# Shaping a nanobody for a DUF4097 protein

An alanine, with only a methyl group for a side chain, sits between a glycine and a lysine where a loop meets a strand. It belongs to the target, a DUF4097 family beta strand repeat-containing protein from Bacillales.

Target sequence: MLLRLLFQAVLSKKLETKNDDIILSEVNIKGSVDASLSNGNIEVTKVAVDDALKLKTKNGDITGTVKGSYDVFRISSKASKGKNNLPEDKREGAKTLEVSSNNGDISLEFVD

Starting nanobody (VHH): EVQLVESGGGLVQAGGSLRLSCVASGISLSDSLVAWYRQPPGNERDWVATISDDKIRYADSVKGRFTVSRDNAKNTLYLQMNSLEPEDTATYYCWDNGGNIWGQGTLVTVSS

Computed backbone of the complex, before any changes:
């Protein structure tokens, strides 16, 4: 099932599901996004947050693009059994990016 | 034209204080997440402090010594730096998330 945030989401948003993919496309959130699921992929496309972007799945990949420069994010990431293109711990930044997958790959790029 | 201009840098002895200013034109700081960064000589740019509508955050290395604030009527971001240490020597930049724009920087040199 596709879960899409609507344009009018101006505050923090928490998304939880067990077995459906989470897809966030071209959304701008003034607060934070906290998206988690057990079995499925998280796909983001040009997602912007002002505070924190938290993406977690147990069994699935986390892929896509985050709007903003790499150096403005504090990053915490872990791909326990998969590939991860992010540093596991980048301590400092104006915004927070927190990403984890137990059994999947993490591949996020930063775009303007 | 959108512009951020930092000022207030200079030479100060360890233990001293400085107040930096960042004046914005062509863009409003009042609705944005804004931050101070610094770049020590020969090093990468480090996050210092962030202010938004409802949050103020500081890097661990400056917590308790630095205070970020803004004056919306003057469209100005401030950084009050107390108890300065030689490792605070850097070019200080302001950054506005809304415009994704950086100032030119102001040099702070802390001597022992």
């Amino acid at each position: 099932m596709l879960l899409r945030l609507l344009f009018q989401a101006v505050l923090s948003k928490k998304l939880e599901t067990k077995n459906d993919d989470i897809i966030l496309s071209e959304v701008n959130i003034k607060g934070s996004v906290d998206a988690s699921l057990s079995n499925g992929n998280i796909e983001v496309t040009k997602v912007a947050v002002d505070d924190a972007l938290k993406l977690k799945t147990k069994n699935g990949d986390i892929t896509g693009t985050v709007k903003g420069s790499y150096d403005v994010f504090r990053i915490s990431s872990k791909a326990s059994k998969g590939k991860n293109n992010l540093p596991e711990d980048k301590r400092e930044g104006a915004k927070t990016l927190e990403v984890s997958s137990n059994n999947g790959d993490i591949s996020l790029e930063f775009v303007d | 034209e959108v512009q951020l201009v930092e000022s207030g840098g200079g030479l100060v002895q360890a233990g001293g204080s400085l107040r930096l200013s960042c004046v914005a034109s062509g863009i409003s700081l009042s609705d944005s997440l804004v931050a101070w960064y610094r770049q020590p000589p020969g090093n990468e740019r480090d996050w210092v402090a962030t202010i938004s509508d409802d949050k103020i955050r500081y890097a661990d290395s400056v917590k308790g010594r630095f205070t970020v604030s803004r004056d919306n009527a003057k469209n100005t971001l401030y950084l009050q730096m107390n108890s300065l240490e030689p490792e605070d020597t850097a070019t200080y930049y302001c950054w506005d998330n809304g415009g994704n724009i950086w100032g030119q920087g102001t040099l702070v040199t802390v001597s022992s």

The structures and binding outcomes here are all predictions, with no affinity measurements behind them. Each mutant is made from the running best and compared with it. Residues are numbered sequentially along each chain, not by an antibody scheme.

## N97S

What happens when the binder's N97, in CDR3, becomes serine? Predicted affinity increases greatly, and N97S becomes the running best. The starting nanobody cannot be placed reliably on the target, whereas S97 rests against target D50 and hydrogen-bonds to its backbone and to target K95. A short hydroxyl side chain seems to fit where the longer amide does not.

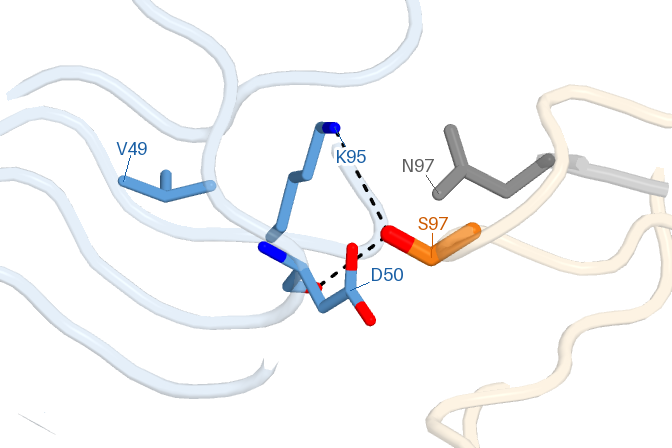
N97S with target V49, D50 and K95, showing the old side chain in gray, the new one in orange and target residues in blue. Only one of the repeated predictions is pictured each time, with dashes for its possible hydrogen bonds; the discussion ignores those that don't recur across predictions.

## G98F

Does phenylalanine in place of the neighboring G98 make a difference? Predicted affinity is essentially unchanged, so glycine stays. G98 only grazes target D50, while F98 lies against target K30 and D50 and makes a backbone hydrogen bond to D50. Binder S97 also gains a hydrogen bond to D50. These added contacts leave the flat result unexplained.

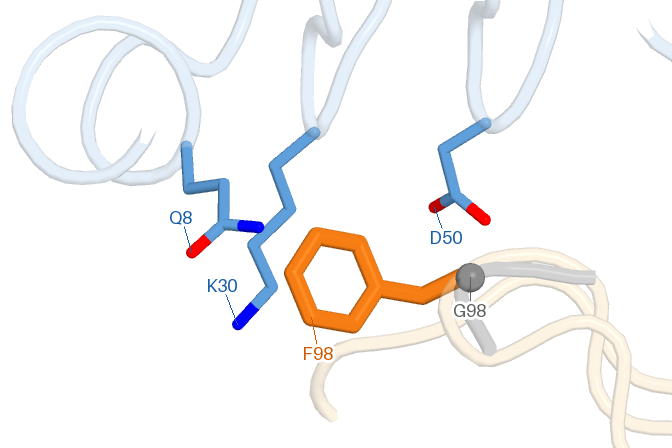
G98F with target Q8, K30 and D50.

## T50R

How does arginine fare in place of the binder's T50, in CDR2? Predicted affinity decreases sharply. Threonine sits against target A94, and with arginine the nanobody has no dependable placement. A long, charged side chain is probably hard to accommodate so near that loop.

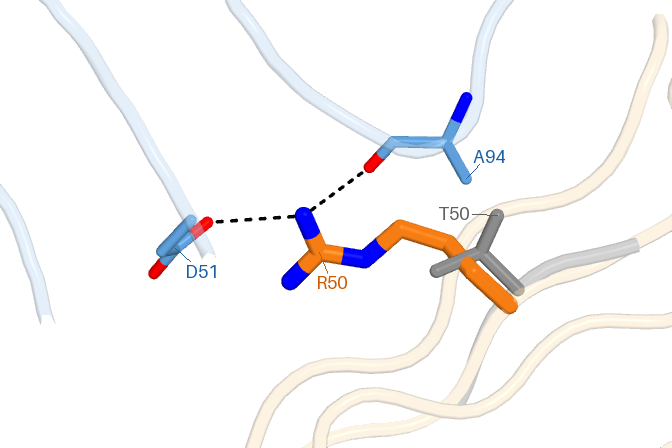
T50R beside target D51 and A94.

## R57N

What if R57, also in the binder's CDR2, becomes asparagine? The mutation decreases predicted affinity. Although arginine lies near the positive charge of target R74, it hydrogen-bonds to the backbone of target G93 and A94. Asparagine merely brushes R74, suggesting that reaching the backbone is worth more than relieving the repulsion.

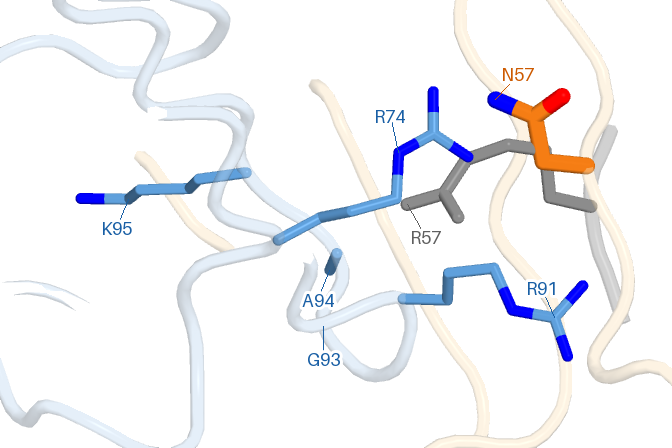
R57N with target R74, R91, G93, A94 and K95.

## S97I

What does isoleucine do in place of the binder's S97? It brings a large decrease in predicted affinity, and the modelled complex becomes uncertain. Serine hydrogen-bonds to target K95 and the backbone of target D50. Isoleucine has no hydroxyl to offer, and its branched hydrocarbon likely crowds this polar spot.

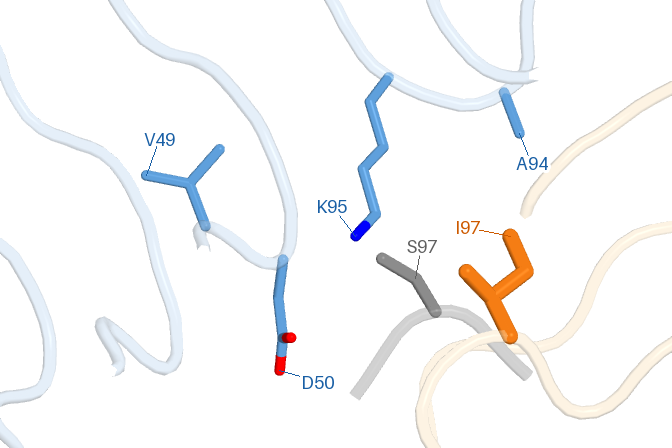
S97I among target V49, D50, A94 and K95.

## W95Y

How does the binder respond when W95, in CDR3, becomes tyrosine? Predicted affinity increases, and the running best is now W95Y/N97S. Tryptophan touches target V72, A94 and K95, while tyrosine keeps the packing against V72 and A94. In the binder's framework, W102 gains contact with target V72 as Y37 loses it. The smaller ring may let the surrounding aromatics settle better around this hydrophobic patch.

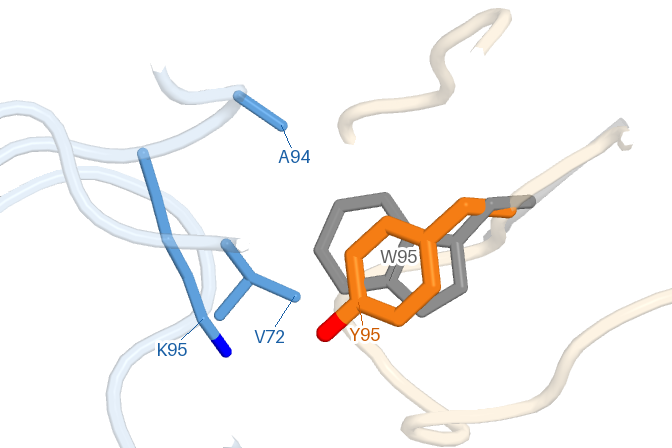
W95Y with target V72, A94 and K95.

## T50L

What follows from swapping the binder's T50 for leucine? Predicted affinity decreases steeply. In the running best, threonine only skims target G93 and A94, whereas leucine presses against A94. Binder Y37 shifts its packing from target D71 to V72, binder Y95 picks up target K95, and binder R57 loses its hydrogen bond to the target's G93 backbone. The extra bulk appears to disturb useful contacts nearby.

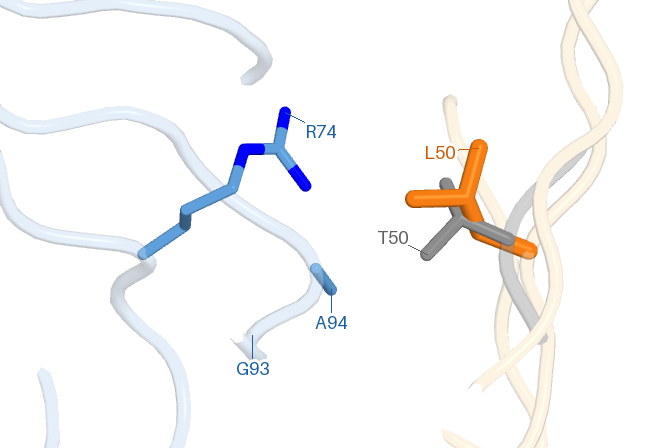
T50L near target R74, G93 and A94.

## T50S

And if the binder's T50 becomes serine? Again the decrease in predicted affinity is large. Serine contacts target A94 more fully than threonine does, but binder Y37 and Y95 lose their packing there. Binder S97 trades its hydrogen bond to the backbone of target D50 for another to that residue, and binder D60 approaches the like charge of target E92. Threonine's particular size and branching may keep these surfaces aligned.

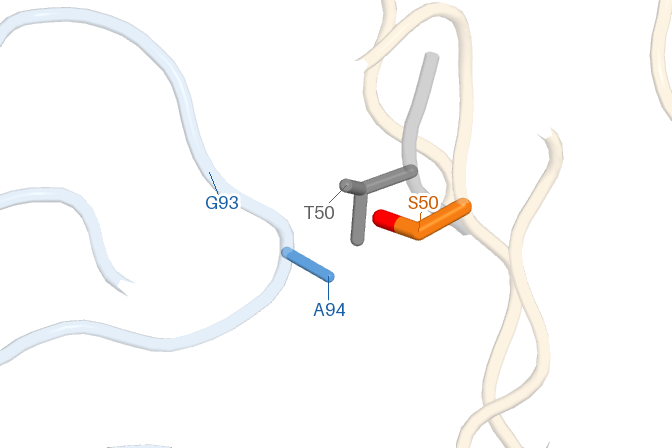
T50S beside target G93 and A94.

## S97K

How does lysine compare with the binder's S97? Predicted affinity decreases greatly, and no reliable binding arrangement emerges. Lysine could in principle pair with target D50, but serine's partners also include the positively charged target K95. As with asparagine and isoleucine, size is a likely obstacle, here perhaps compounded by repulsion.

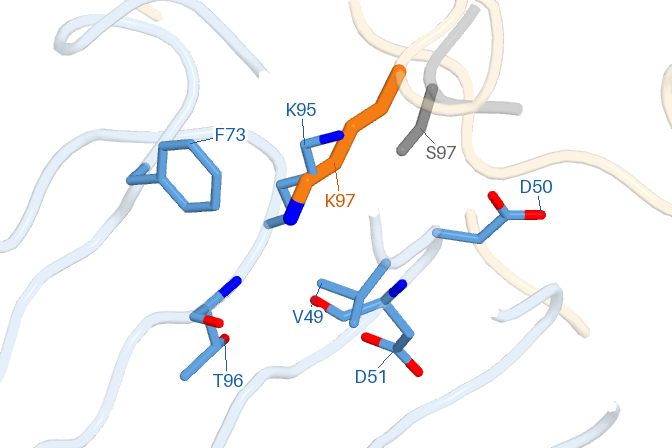
S97K laid onto the earlier design's pose, with target V49, D50, D51, F73, K95 and T96.

## L33F

What comes of replacing L33, in the binder's CDR1, with phenylalanine? This mutant's predicted affinity decreases. Leucine spans target D51 and A94, while the ring leaves A94 to lie on target D50 and D51. Binder S97, through its backbone, and N100 gain hydrogen bonds to target K95, but binder K55 loses a salt bridge with target D51. The losses apparently outweigh the gains.

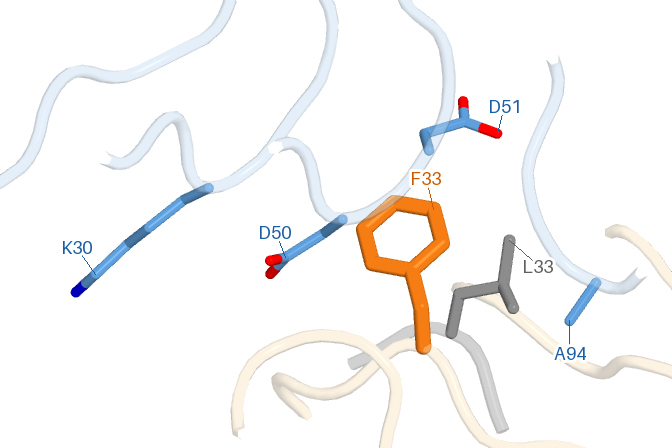
L33F with target K30, D50, D51 and A94.

## N100R

What is the effect of turning the binder's N100, in CDR3, into arginine? Predicted affinity holds about level, and the mutation is not kept. Asparagine's hydrogen bond to target D112 goes, and arginine sits near the similarly charged target K67. Binder R57 gains contact with target R74, while binder K55 loses its salt bridge to target D51. The contacts do not explain why this costs so little.

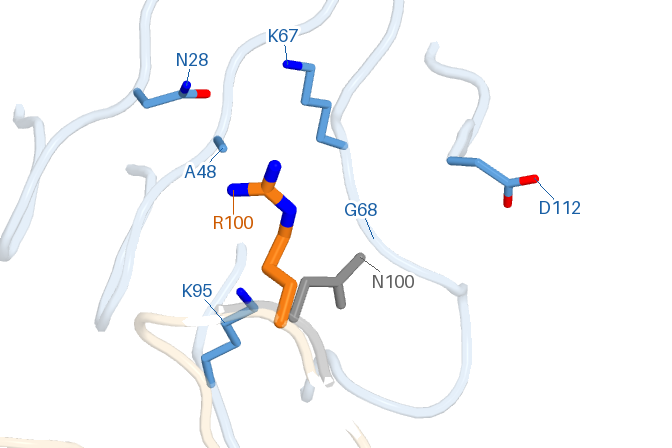
N100R with target residues including K67, K95 and D112.

## Y95S

What happens with serine in place of the binder's Y95? A large decrease in predicted affinity follows. Tyrosine covers target V72 and A94, and without it the nanobody has no well-defined position. Serine retains a hydroxyl but probably offers too little surface for this patch.

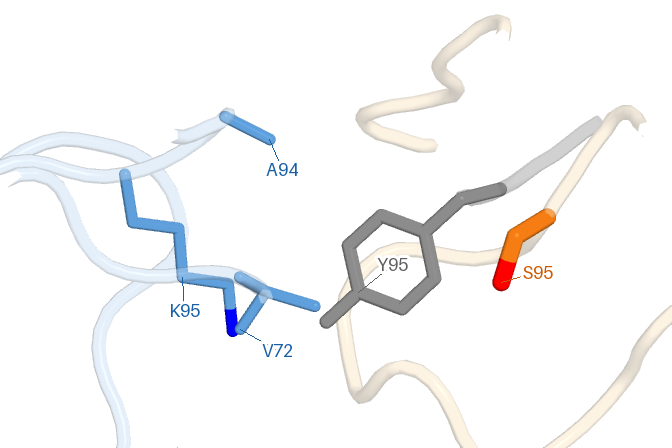
Y95S with target V72, A94 and K95.

## Y95N

Where does changing the binder's Y95 to asparagine lead? Predicted affinity again decreases sharply, leaving the complex uncertain. A small polar amide seems a poor substitute for a ring against target V72 and A94. Of the residues tried here, only the aromatics support a credible modelled complex.

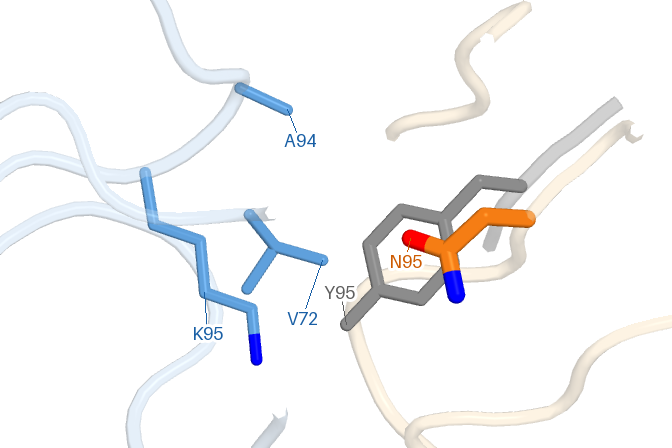
Y95N with target V72, A94 and K95.

## G98F on W95Y/N97S

What does G98F do now that the binder carries Y95? Predicted affinity increases, and the mutation joins the running best. As before, glycine's faint touch on target D50 gives way to a ring against target K30 and D50 and a backbone hydrogen bond to D50, and binder S97 gains a hydrogen bond to D50. This time the backbone of binder L33 also bonds to that aspartate. The two backgrounds differ only by W95Y, so tyrosine may seat the nanobody in a way that lets the ring contribute.

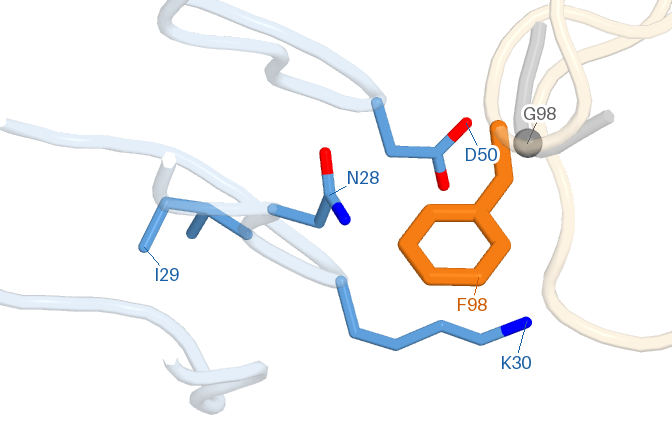
G98F with target N28, I29, K30 and D50.

## S52N

How does asparagine do in place of the binder's S52, in CDR2? It decreases predicted affinity. Serine has no consistent contact with the target, and asparagine only just reaches target D51, while the backbone of binder D31 gains a hydrogen bond to target K30. Nothing in these contacts accounts for the decrease.

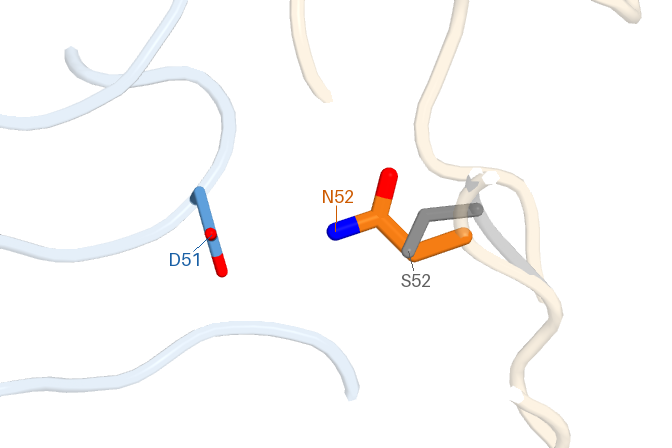
S52N beside target D51.

## R57T

What if threonine takes the place of the binder's R57? Predicted affinity decreases by a wide margin. Arginine's hydrogen bonds to the backbone of target G93 and A94 disappear, threonine finds no lasting partner on the target, and binder L33 slips off target D51. Like asparagine, threonine is probably too short to reach the loop.

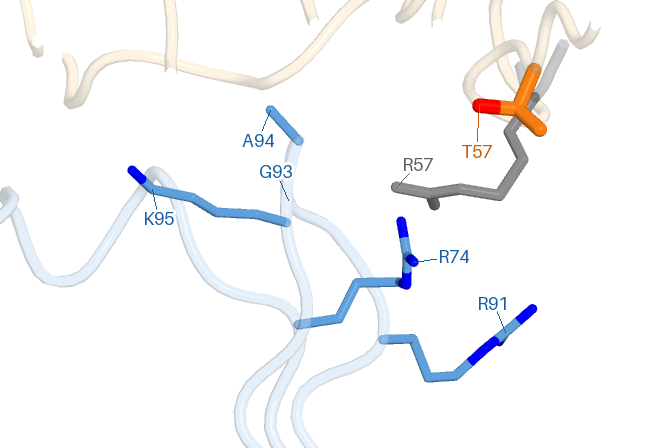
R57T with target R74, R91, G93, A94 and K95.

## W95Y/N97S/G98F

The best design overall carries W95Y/N97S/G98F, all in CDR3. Its predicted affinity is greatly increased over the start, and the modelled interface is moderately confident.

Final sequence: EVQLVESGGGLVQAGGSLRLSCVASGISLSDSLVAWYRQPPGNERDWVATISDDKIRYADSVKGRFTVSRDNAKNTLYLQMNSLEPEDTATYYCYDSFGNIWGQGTLVTVSS

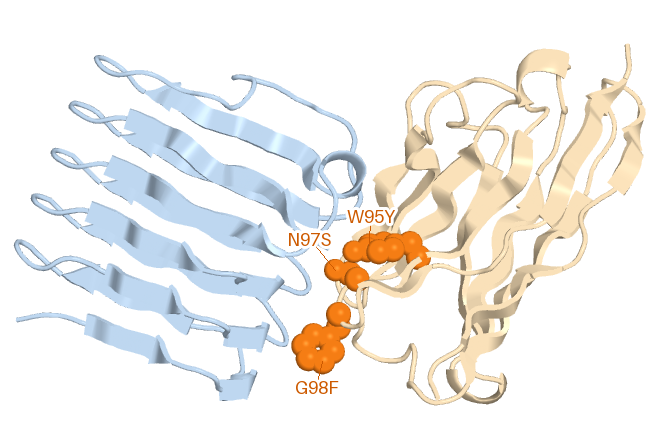
The whole final complex, with the target in pale blue, the binder in pale orange and the W95Y/N97S/G98F side chains as orange spheres.

## What this target wants from a binder

The predictions favor a binder that engages both the target's acidic D50 loop and its patch around V72 and A94. In CDR3, that means a small hydroxyl at position 97 to link target D50 and K95, and an aromatic at 95, preferably tyrosine, over target V72 and A94. Phenylalanine at 98 helps against target K30 and D50 once that tyrosine is present.

Elsewhere, the predictions favor arginine at binder position 57 to reach the target's G93 and A94 backbone, threonine at 50, leucine at 33 and serine at 52. The binder's framework completes the modelled interface, though no mutation tests it: Y37 meets target D71 and A94, R45 forms a salt bridge with target D71, W47 lies along target E92 to A94, and W102 touches target V72.

The changes to avoid, by these predictions, are larger side chains at binder position 97, small polar ones at 95, shorter ones at 57, and either more or less bulk at 50.